Engineer: The target is glycine cleavage system H protein from the Cyanobacteriota/Melainabacteria group, and the binder is a nanobody.

Target sequence: MAKAEDYGIPEGTKFLDTHEYILFDEDSEVALVGISHYAAEQLGDIVYVELPDVGEQFEQGDTFGTIESVKAASDLYMPVSGTITAVNHILEEEPELVNDSCYTDGWMLEITVNKAKQLDDLMDGEGYIEYVEKAAV

Starting nanobody: QVQLVETGGGLVQPGGSLRLSCAASGFIFSEFSIGWARQVPGKGLEWVSRIATDGSATYQDSVKGRFTISRDNAKSTVYLQMNSLKPEDTAVYYCAKLIFEDNKLKTLWGQGTQVTVSS

In silico complex, binder last:
């Protein structure tokens, strides 16, 4: 059985089936949002990321932005309902951080989580690996 | 290294005021939200206030109207102005931010500053 750690997935990461991740810190009820390593690989070289403004509110499943690679463009969907507290503006100049370090330097949003129970709707790292392995077949 | 250092605590009478400071270093301060939490003796940790990168703020209901969080990005400092202090505000106050460490997301806490409200 493949483990999430073997794929570089941080402890406690949750995923949408559209490949956005959320890393939630229960102590602060704040989270980071981005896209998985698998999604970044499938997109290829990322050339542009359009992100929302600090202070905007989104519901679970809302489009929060767009991402463009040399091969494709895609919408980005909010994993849980939240309010934007920070945006990674470095991605305006260095969008390749999404390819290089998606879970760390390639983060996209910091949010306050408005409905933490919505995390139960998401896949954990092991479930996500099974999901993408089945899709690759 | 990422550091948060709280100052400004002390002993004050009910109805008094204190201003706490959180000096930050080791990260790009303007890119992160910063929060204040407090550890009340005999109780768990509770969040007090958080300030977003655009300066917008949220507050615990019990401190709304009495406490004001602010940030000075040029000085990499967050402030908590505490007015109309009550004995139940007695606690160790910590500032906090998210960090990524050891393959997981954590909260970085400062060392804390003691606030005591007593007649």
């Amino acid at each position: 059985m493949a483990k999430a750690e073997d794929y570089g997935i941080p402890e406690g990461t949750k995923f949408l089936d559209t490949h956005e991740y959320i890393l939630f810190d229960e102590d602060s009820e704040v989270a980071l949002v981005g896209i998985s390593h698998y999604a970044a690989e499938q997109l290829g070289d990322i050339v542009y990321v359009e992100l929302p403004d600090v202070g905007e509110q989104f519901e679970q499943g809302d489009t929060f932005g767009t991402i463009e690679s040399v091969k494709a463009a895609s919408d980005l969907y909010m994993p849980v309902s939240g309010t934007i507290t920070a945006v990674n503006h470095i991605l305006e100049e260095e969008p390749e951080l999404v390819n290089d370090s998606c879970y760390t330097d390639g983060w996209m949003l910091e949010i306050t989580v408005n409905k933490a129970k919505q995390l139960d709707d998401l896949m954990d790292g092991e479930g996500y690996i099974e999901y993408v392995e089945k899709a690759a077949v | 290294q990422v550091q948060l250092v709280e100052t400004g605590g002390g002993l004050v009478q009910p109805g008094g005021s204190l201003r706490l400071s959180c000096a930050a270093s080791g990260f790009i301060f303007s890119e992160f939200s910063i929060g204040w939490a407090r550890q009340v003796p005999g109780k768990g940790l509770e969040w007090v206030s958080r300030i977003a990168t655009d300066g917008s703020a949220t507050y615990q209901d019990s401190v709304k109207g009495r406490f004001t969080i602010s940030r000075d990005n040029a000085k990499s400092t967050v402030y908590l102005q505490m007015n109309s202090l009550k004995p139940e505000d007695t606690a160790v106050y910590y500032c906090a931010k998210l960090i990524f460490e050891d393959n997981k997301l954590k909260t970085l806490w400062g060392q804390g500053t003691q606030v005591t409200v007593s007649s």

What is the site like?

Analyst: It is mostly strands and loops, mixing hydrophobic target residues such as Leu23, Val30 and Leu32 with acidic ones such as Glu11, Asp25 and Glu110. Numbering is sequential along each chain, not an antibody scheme. Every structure and effect on binding here is a computed judgment from a model of the interface, not a measurement.

Engineer: What does glutamine in place of Ser33, in the nanobody's CDR1, do?

Analyst: The mutant scores below the starting design. Ser33 hydrogen-bonds to the target's Glu110 through both backbone and side chain. Glutamine may be too long to keep that arrangement, but the mutant's structure is too uncertain to tell.

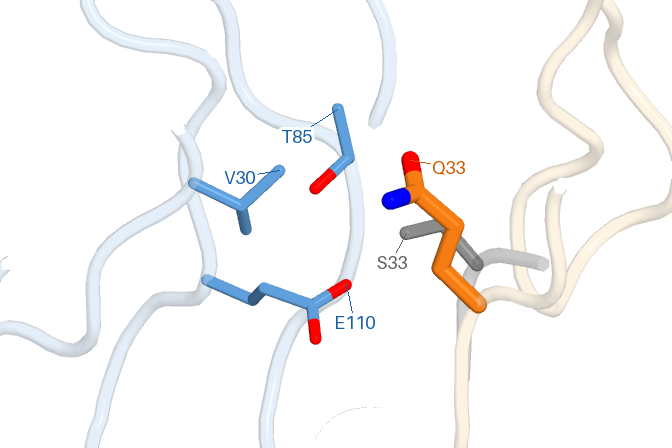
Glutamine (orange) in place of Ser33 (gray), with the target's Val30, Thr85 and Glu110 in blue. These views use one predicted model apiece and draw its polar contacts as dashes; only those that persist from model to model count as bonds in the text.

Engineer: And isoleucine in place of Phe100, in CDR3?

Analyst: Predicted affinity falls sharply. Phe100 rests against the target's Pro10 and Thr104, a surface that may suit a flat ring better than a side chain branched near the backbone. The mutant cannot be placed reliably, so that remains an inference.

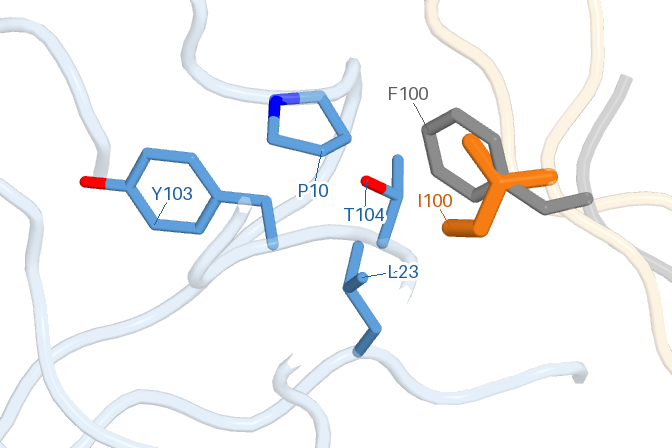
Isoleucine in place of Phe100, with the target's Pro10, Leu23, Tyr103 and Thr104.

Engineer: What about glutamate in place of Asp54, in CDR2?

Analyst: It is predicted to be neutral, so aspartate stays. Both side chains lie against the target's Val54, and lengthening the acid adds no new contact.

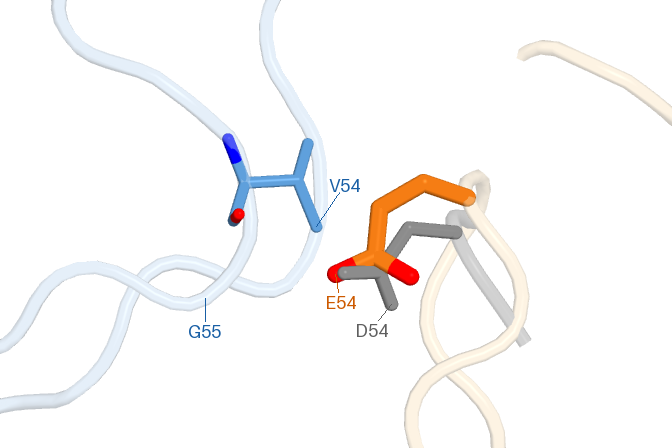
Glutamate in place of Asp54, with the target's Val54 and Gly55.

Engineer: How does tyrosine in place of Ser33 fare?

Analyst: It underperforms the starting design in silico. Tyrosine hydrogen-bonds to the target's Ser28 and touches Val30 and Glu110, but gives up serine's bonds to Glu110. Elsewhere, the binder's Phe32 and Arg50 gain contacts, while its Thr53 loses a backbone hydrogen bond with the target's Thr85 and contact with Ala86. The gains apparently do not repay the losses.

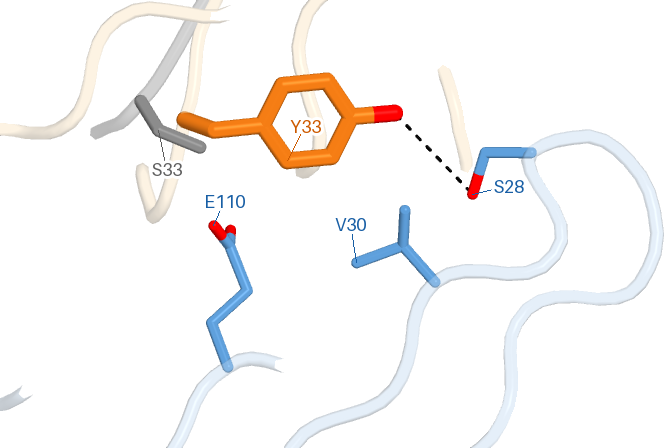
Tyrosine in place of Ser33, with the old binder laid onto the new pose and the target's Ser28, Val30 and Glu110.

Engineer: And arginine in place of Ser33?

Analyst: That comes out far behind in the prediction, with no dependable structure to inspect. A positive charge might seem a match for the target's Glu110, but glutamine, tyrosine and arginine together suggest that this position needs serine's compact hydrogen bonding.

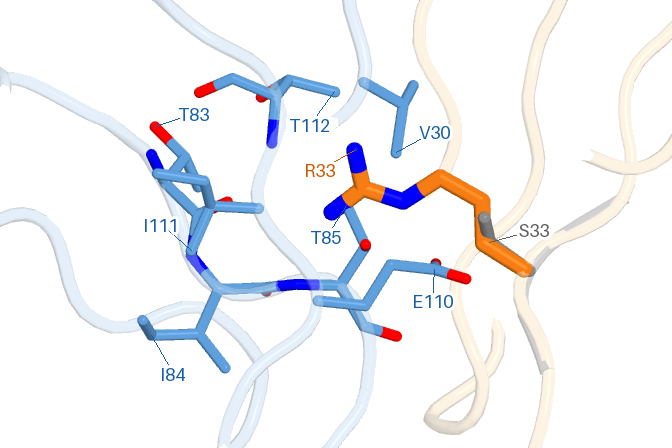
Arginine in place of Ser33, laid onto the earlier design's pose, with target residues including Val30, Thr85, Glu110 and Thr112.

Engineer: What happens with asparagine in place of Asp54?

Analyst: Predicted affinity rises, and this mutant becomes the running best. Asparagine keeps the contact with the target's Val54 and adds a hydrogen bond to its backbone. An amide can donate a hydrogen bond where the charged aspartate and glutamate cannot, which plausibly explains the difference.

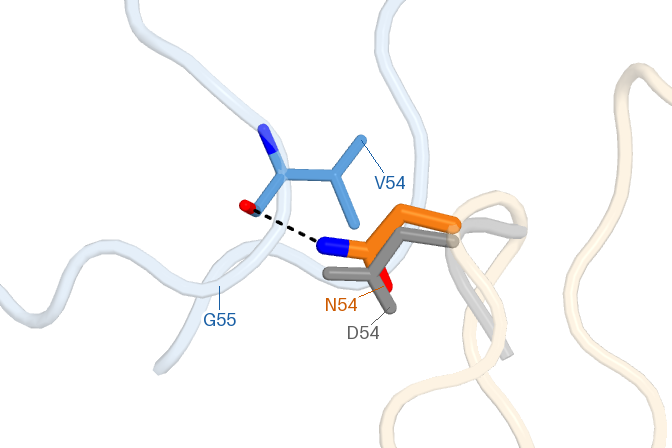
Asparagine in place of Asp54, with the target's Val54 and Gly55.

Engineer: Keeping Asn54, what about proline in place of Asn103, in CDR3?

Analyst: It is predicted to be strongly deleterious. The backbone hydrogen bond with the target's Glu11 survives, but asparagine's contact with Pro10 goes, and the binder's neighbouring Lys104 loses its salt bridge to Glu11. Proline restricts the backbone and may hold this loop in a less suitable shape.

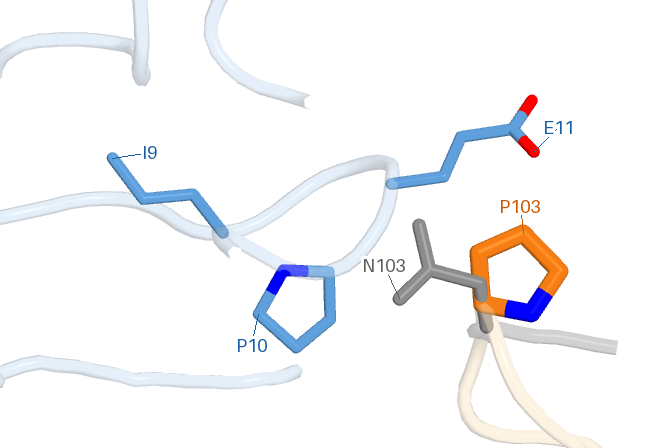
Proline in place of Asn103, with the target's Ile9, Pro10 and Glu11.

Engineer: And phenylalanine in place of Leu105, in the same loop?

Analyst: The mutant scores far below the running best. Leu105 nestles against the target's Leu23, Asp25 and Leu32. The ring may be too bulky for that spot, though the model offers no trustworthy placement to confirm it.

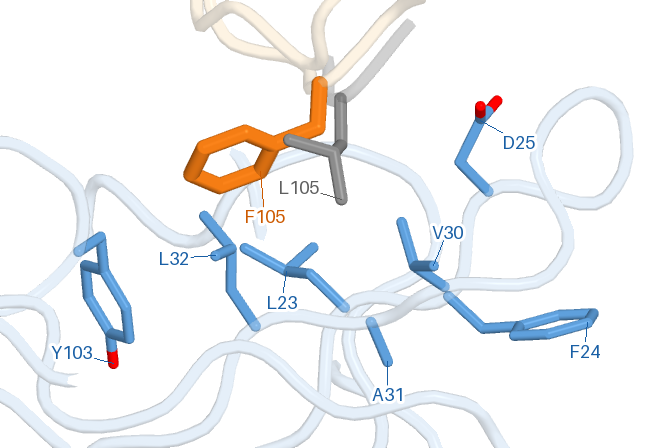
Phenylalanine in place of Leu105, with target residues including Leu23, Asp25 and Leu32.

Engineer: What does histidine in place of Lys104 do?

Analyst: Predicted affinity falls. Histidine still touches the target's Glu11, but lysine's salt bridge disappears, as expected of a shorter, mostly uncharged side chain. The binder's Thr53 also loses a hydrogen bond to the backbone of the target's Thr85. Either loss could contribute.

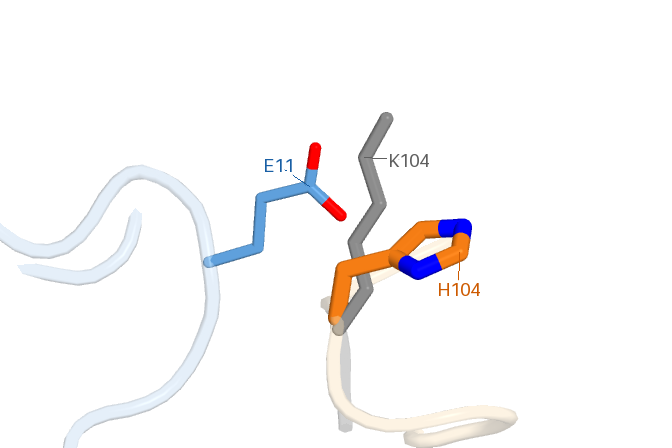
Histidine in place of Lys104, with the target's Glu11.

Engineer: How about tyrosine in place of Lys104?

Analyst: It underperforms the running best by a wide margin in silico. Tyrosine only grazes the target's Glu11, giving up the salt bridge and most of the packing. Lysine's flexible chain seems to fit along that glutamate better than either ring.

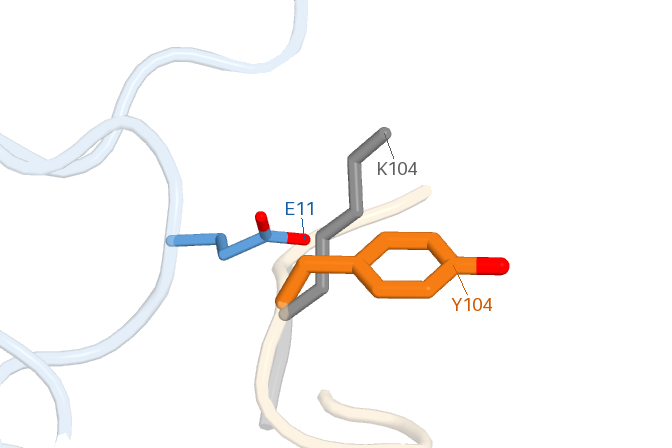
Tyrosine in place of Lys104, with the target's Glu11.

Engineer: Back in CDR1, what about serine in place of Glu31?

Analyst: This one comes out ahead in the prediction and is carried forward. In the previous running best, glutamate merely brushes the target's Ala86, Ile90 and Trp107, and serine brushes just Ala86 and Trp107. The contacts do not explain the gain, although removing a negative charge near an acidic target may help.

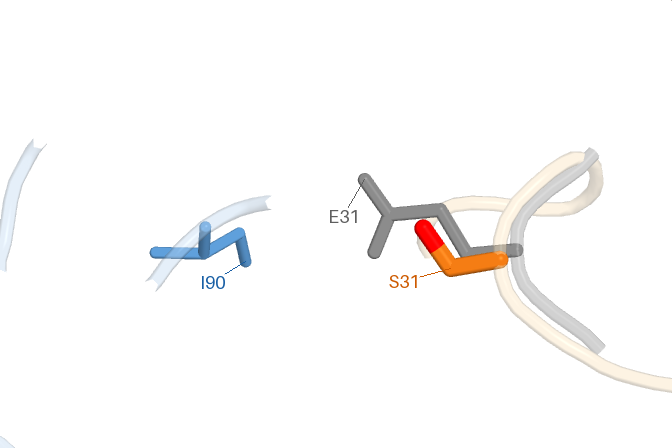
Serine in place of Glu31, with the target's Ile90.

Engineer: With Ser31 and Asn54 kept, what does alanine in place of Leu98, in CDR3, do?

Analyst: It is predicted to be beneficial and joins the running best. Leucine contacts the target's Asp25, Val30, Leu32 and Glu110, whereas alanine touches only Val30. The binder's Arg50 trades its contact with Val30 for a salt bridge to the target's Glu29 and a hydrogen bond to the Ser28 backbone. The binder's Phe100 now reaches the target's Leu23, while framework Trp47 loses its packing against the target's Asp27. Less bulk may let the surrounding interface settle better.

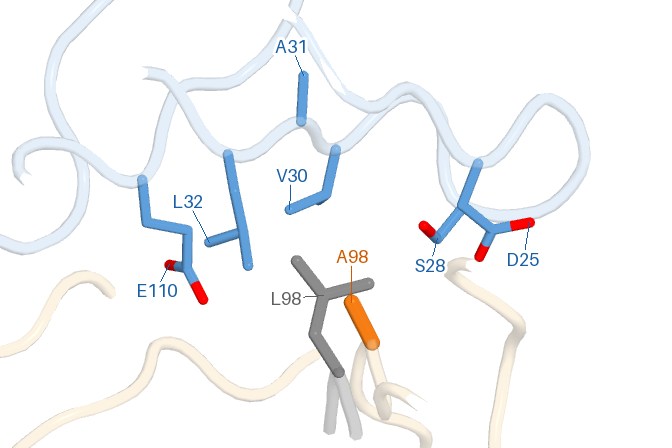
Alanine in place of Leu98, with target residues including Asp25, Val30, Leu32 and Glu110.

Engineer: On that background, how does valine in place of Leu105 fare?

Analyst: Predicted affinity falls steeply. Valine keeps the target's Leu23 and Leu32 but no longer reaches Asp25 or Ala31. The binder also loses Arg50's salt bridge, Ala98's contact with the target's Val30, and Thr107's hydrogen bond to the target's Ser28 backbone. Taken with phenylalanine, this suggests that leucine's length and shape matter beyond being hydrophobic.

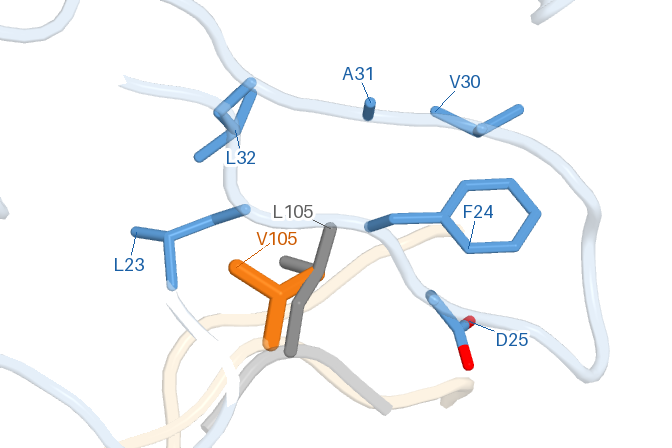
Valine in place of Leu105, with target residues including Leu23, Asp25, Ala31 and Leu32.

Engineer: And lysine in place of Ala52, in CDR2?

Analyst: The mutant comes out far behind in the prediction. Alanine sits against the target's Thr85. Lysine also reaches the target's Val54 and Gly55, and the binder's Leu105 picks up the target's Phe24, so lost contacts are no explanation. Confining a long, charged side chain without an acidic partner may be the cost.

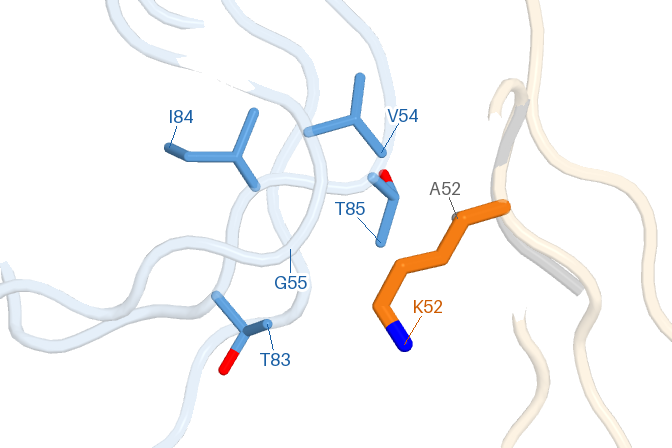
Lysine in place of Ala52, with target residues including Val54, Gly55 and Thr85.

Engineer: What about leucine in place of Phe100?

Analyst: It scores about level with the running best, so phenylalanine stays. Leucine keeps the target's Thr104 but loses Pro10 and Leu23, while the binder's Leu105 gains contact with the target's Phe24. A ring therefore seems dispensable, and isoleucine's trouble more likely lies in where it branches.

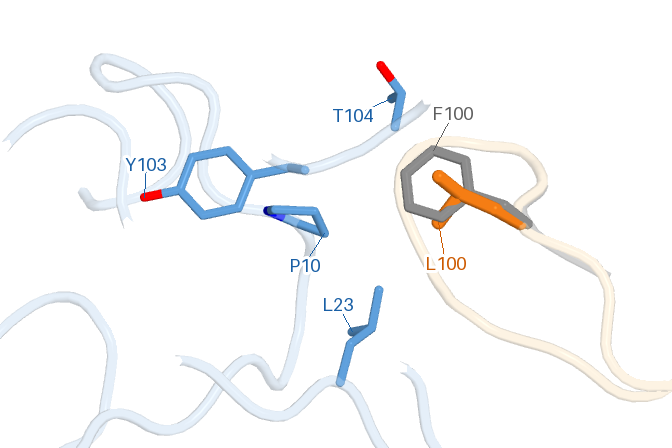
Leucine in place of Phe100, with the target's Pro10, Leu23, Tyr103 and Thr104.

Engineer: What does histidine in place of Lys104 do now that Ser31 and Ala98 are present?

Analyst: It again scores below the running best. Here both residues simply lie against the target's Glu11, so lysine's advantage does not seem to rest solely on its own salt bridge. The binder's Arg50 also swaps its salt bridge with the target's Glu29 for contact with Val30, suggesting an effect elsewhere in the interface.

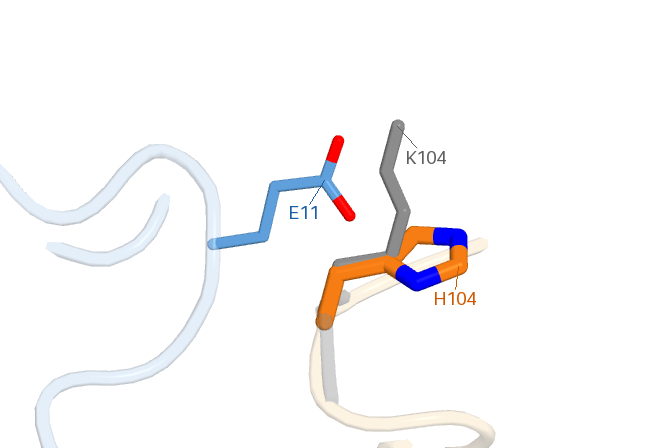
Histidine in place of Lys104, with the target's Glu11.

Engineer: Which design is best overall?

Analyst: The one with serine in place of Glu31, asparagine in place of Asp54 and alanine in place of Leu98. It scores far above the starting design, and its interface is predicted with confidence.

Its sequence is: QVQLVETGGGLVQPGGSLRLSCAASGFIFSSFSIGWARQVPGKGLEWVSRIATNGSATYQDSVKGRFTISRDNAKSTVYLQMNSLKPEDTAVYYCAKAIFEDNKLKTLWGQGTQVTVSS

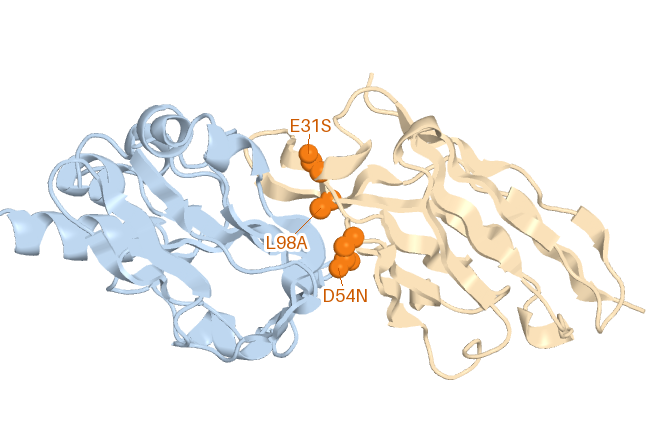
The whole final complex, with the target pale blue, the binder pale orange and the side chains that differ from the start as orange spheres.

Engineer: So what does this target want from a binder?

Analyst: The predictions favor closely fitted hydrophobic contacts surrounded by hydrogen bonds. In CDR3, that means leucine at 105 against the target's Leu23 and Leu32, and phenylalanine or leucine at 100. Among the polar contacts, the binder's Ser33 pairs with the target's Glu110, Arg50 with Glu29, and Thr107 with Asp25, while its Asn103 and Lys104 lie along the target's Glu11. The binder's Trp47, Thr53 and Asn54 bond to the target's backbone at Asp27, Thr85 and Val54 respectively.

They also favor small side chains at binder positions 31, 33, 52 and 98, and an amide over an acid at 54. They argue against larger residues at 33, lysine at 52, isoleucine at 100, proline at 103, rings at 104, and either valine or phenylalanine at 105.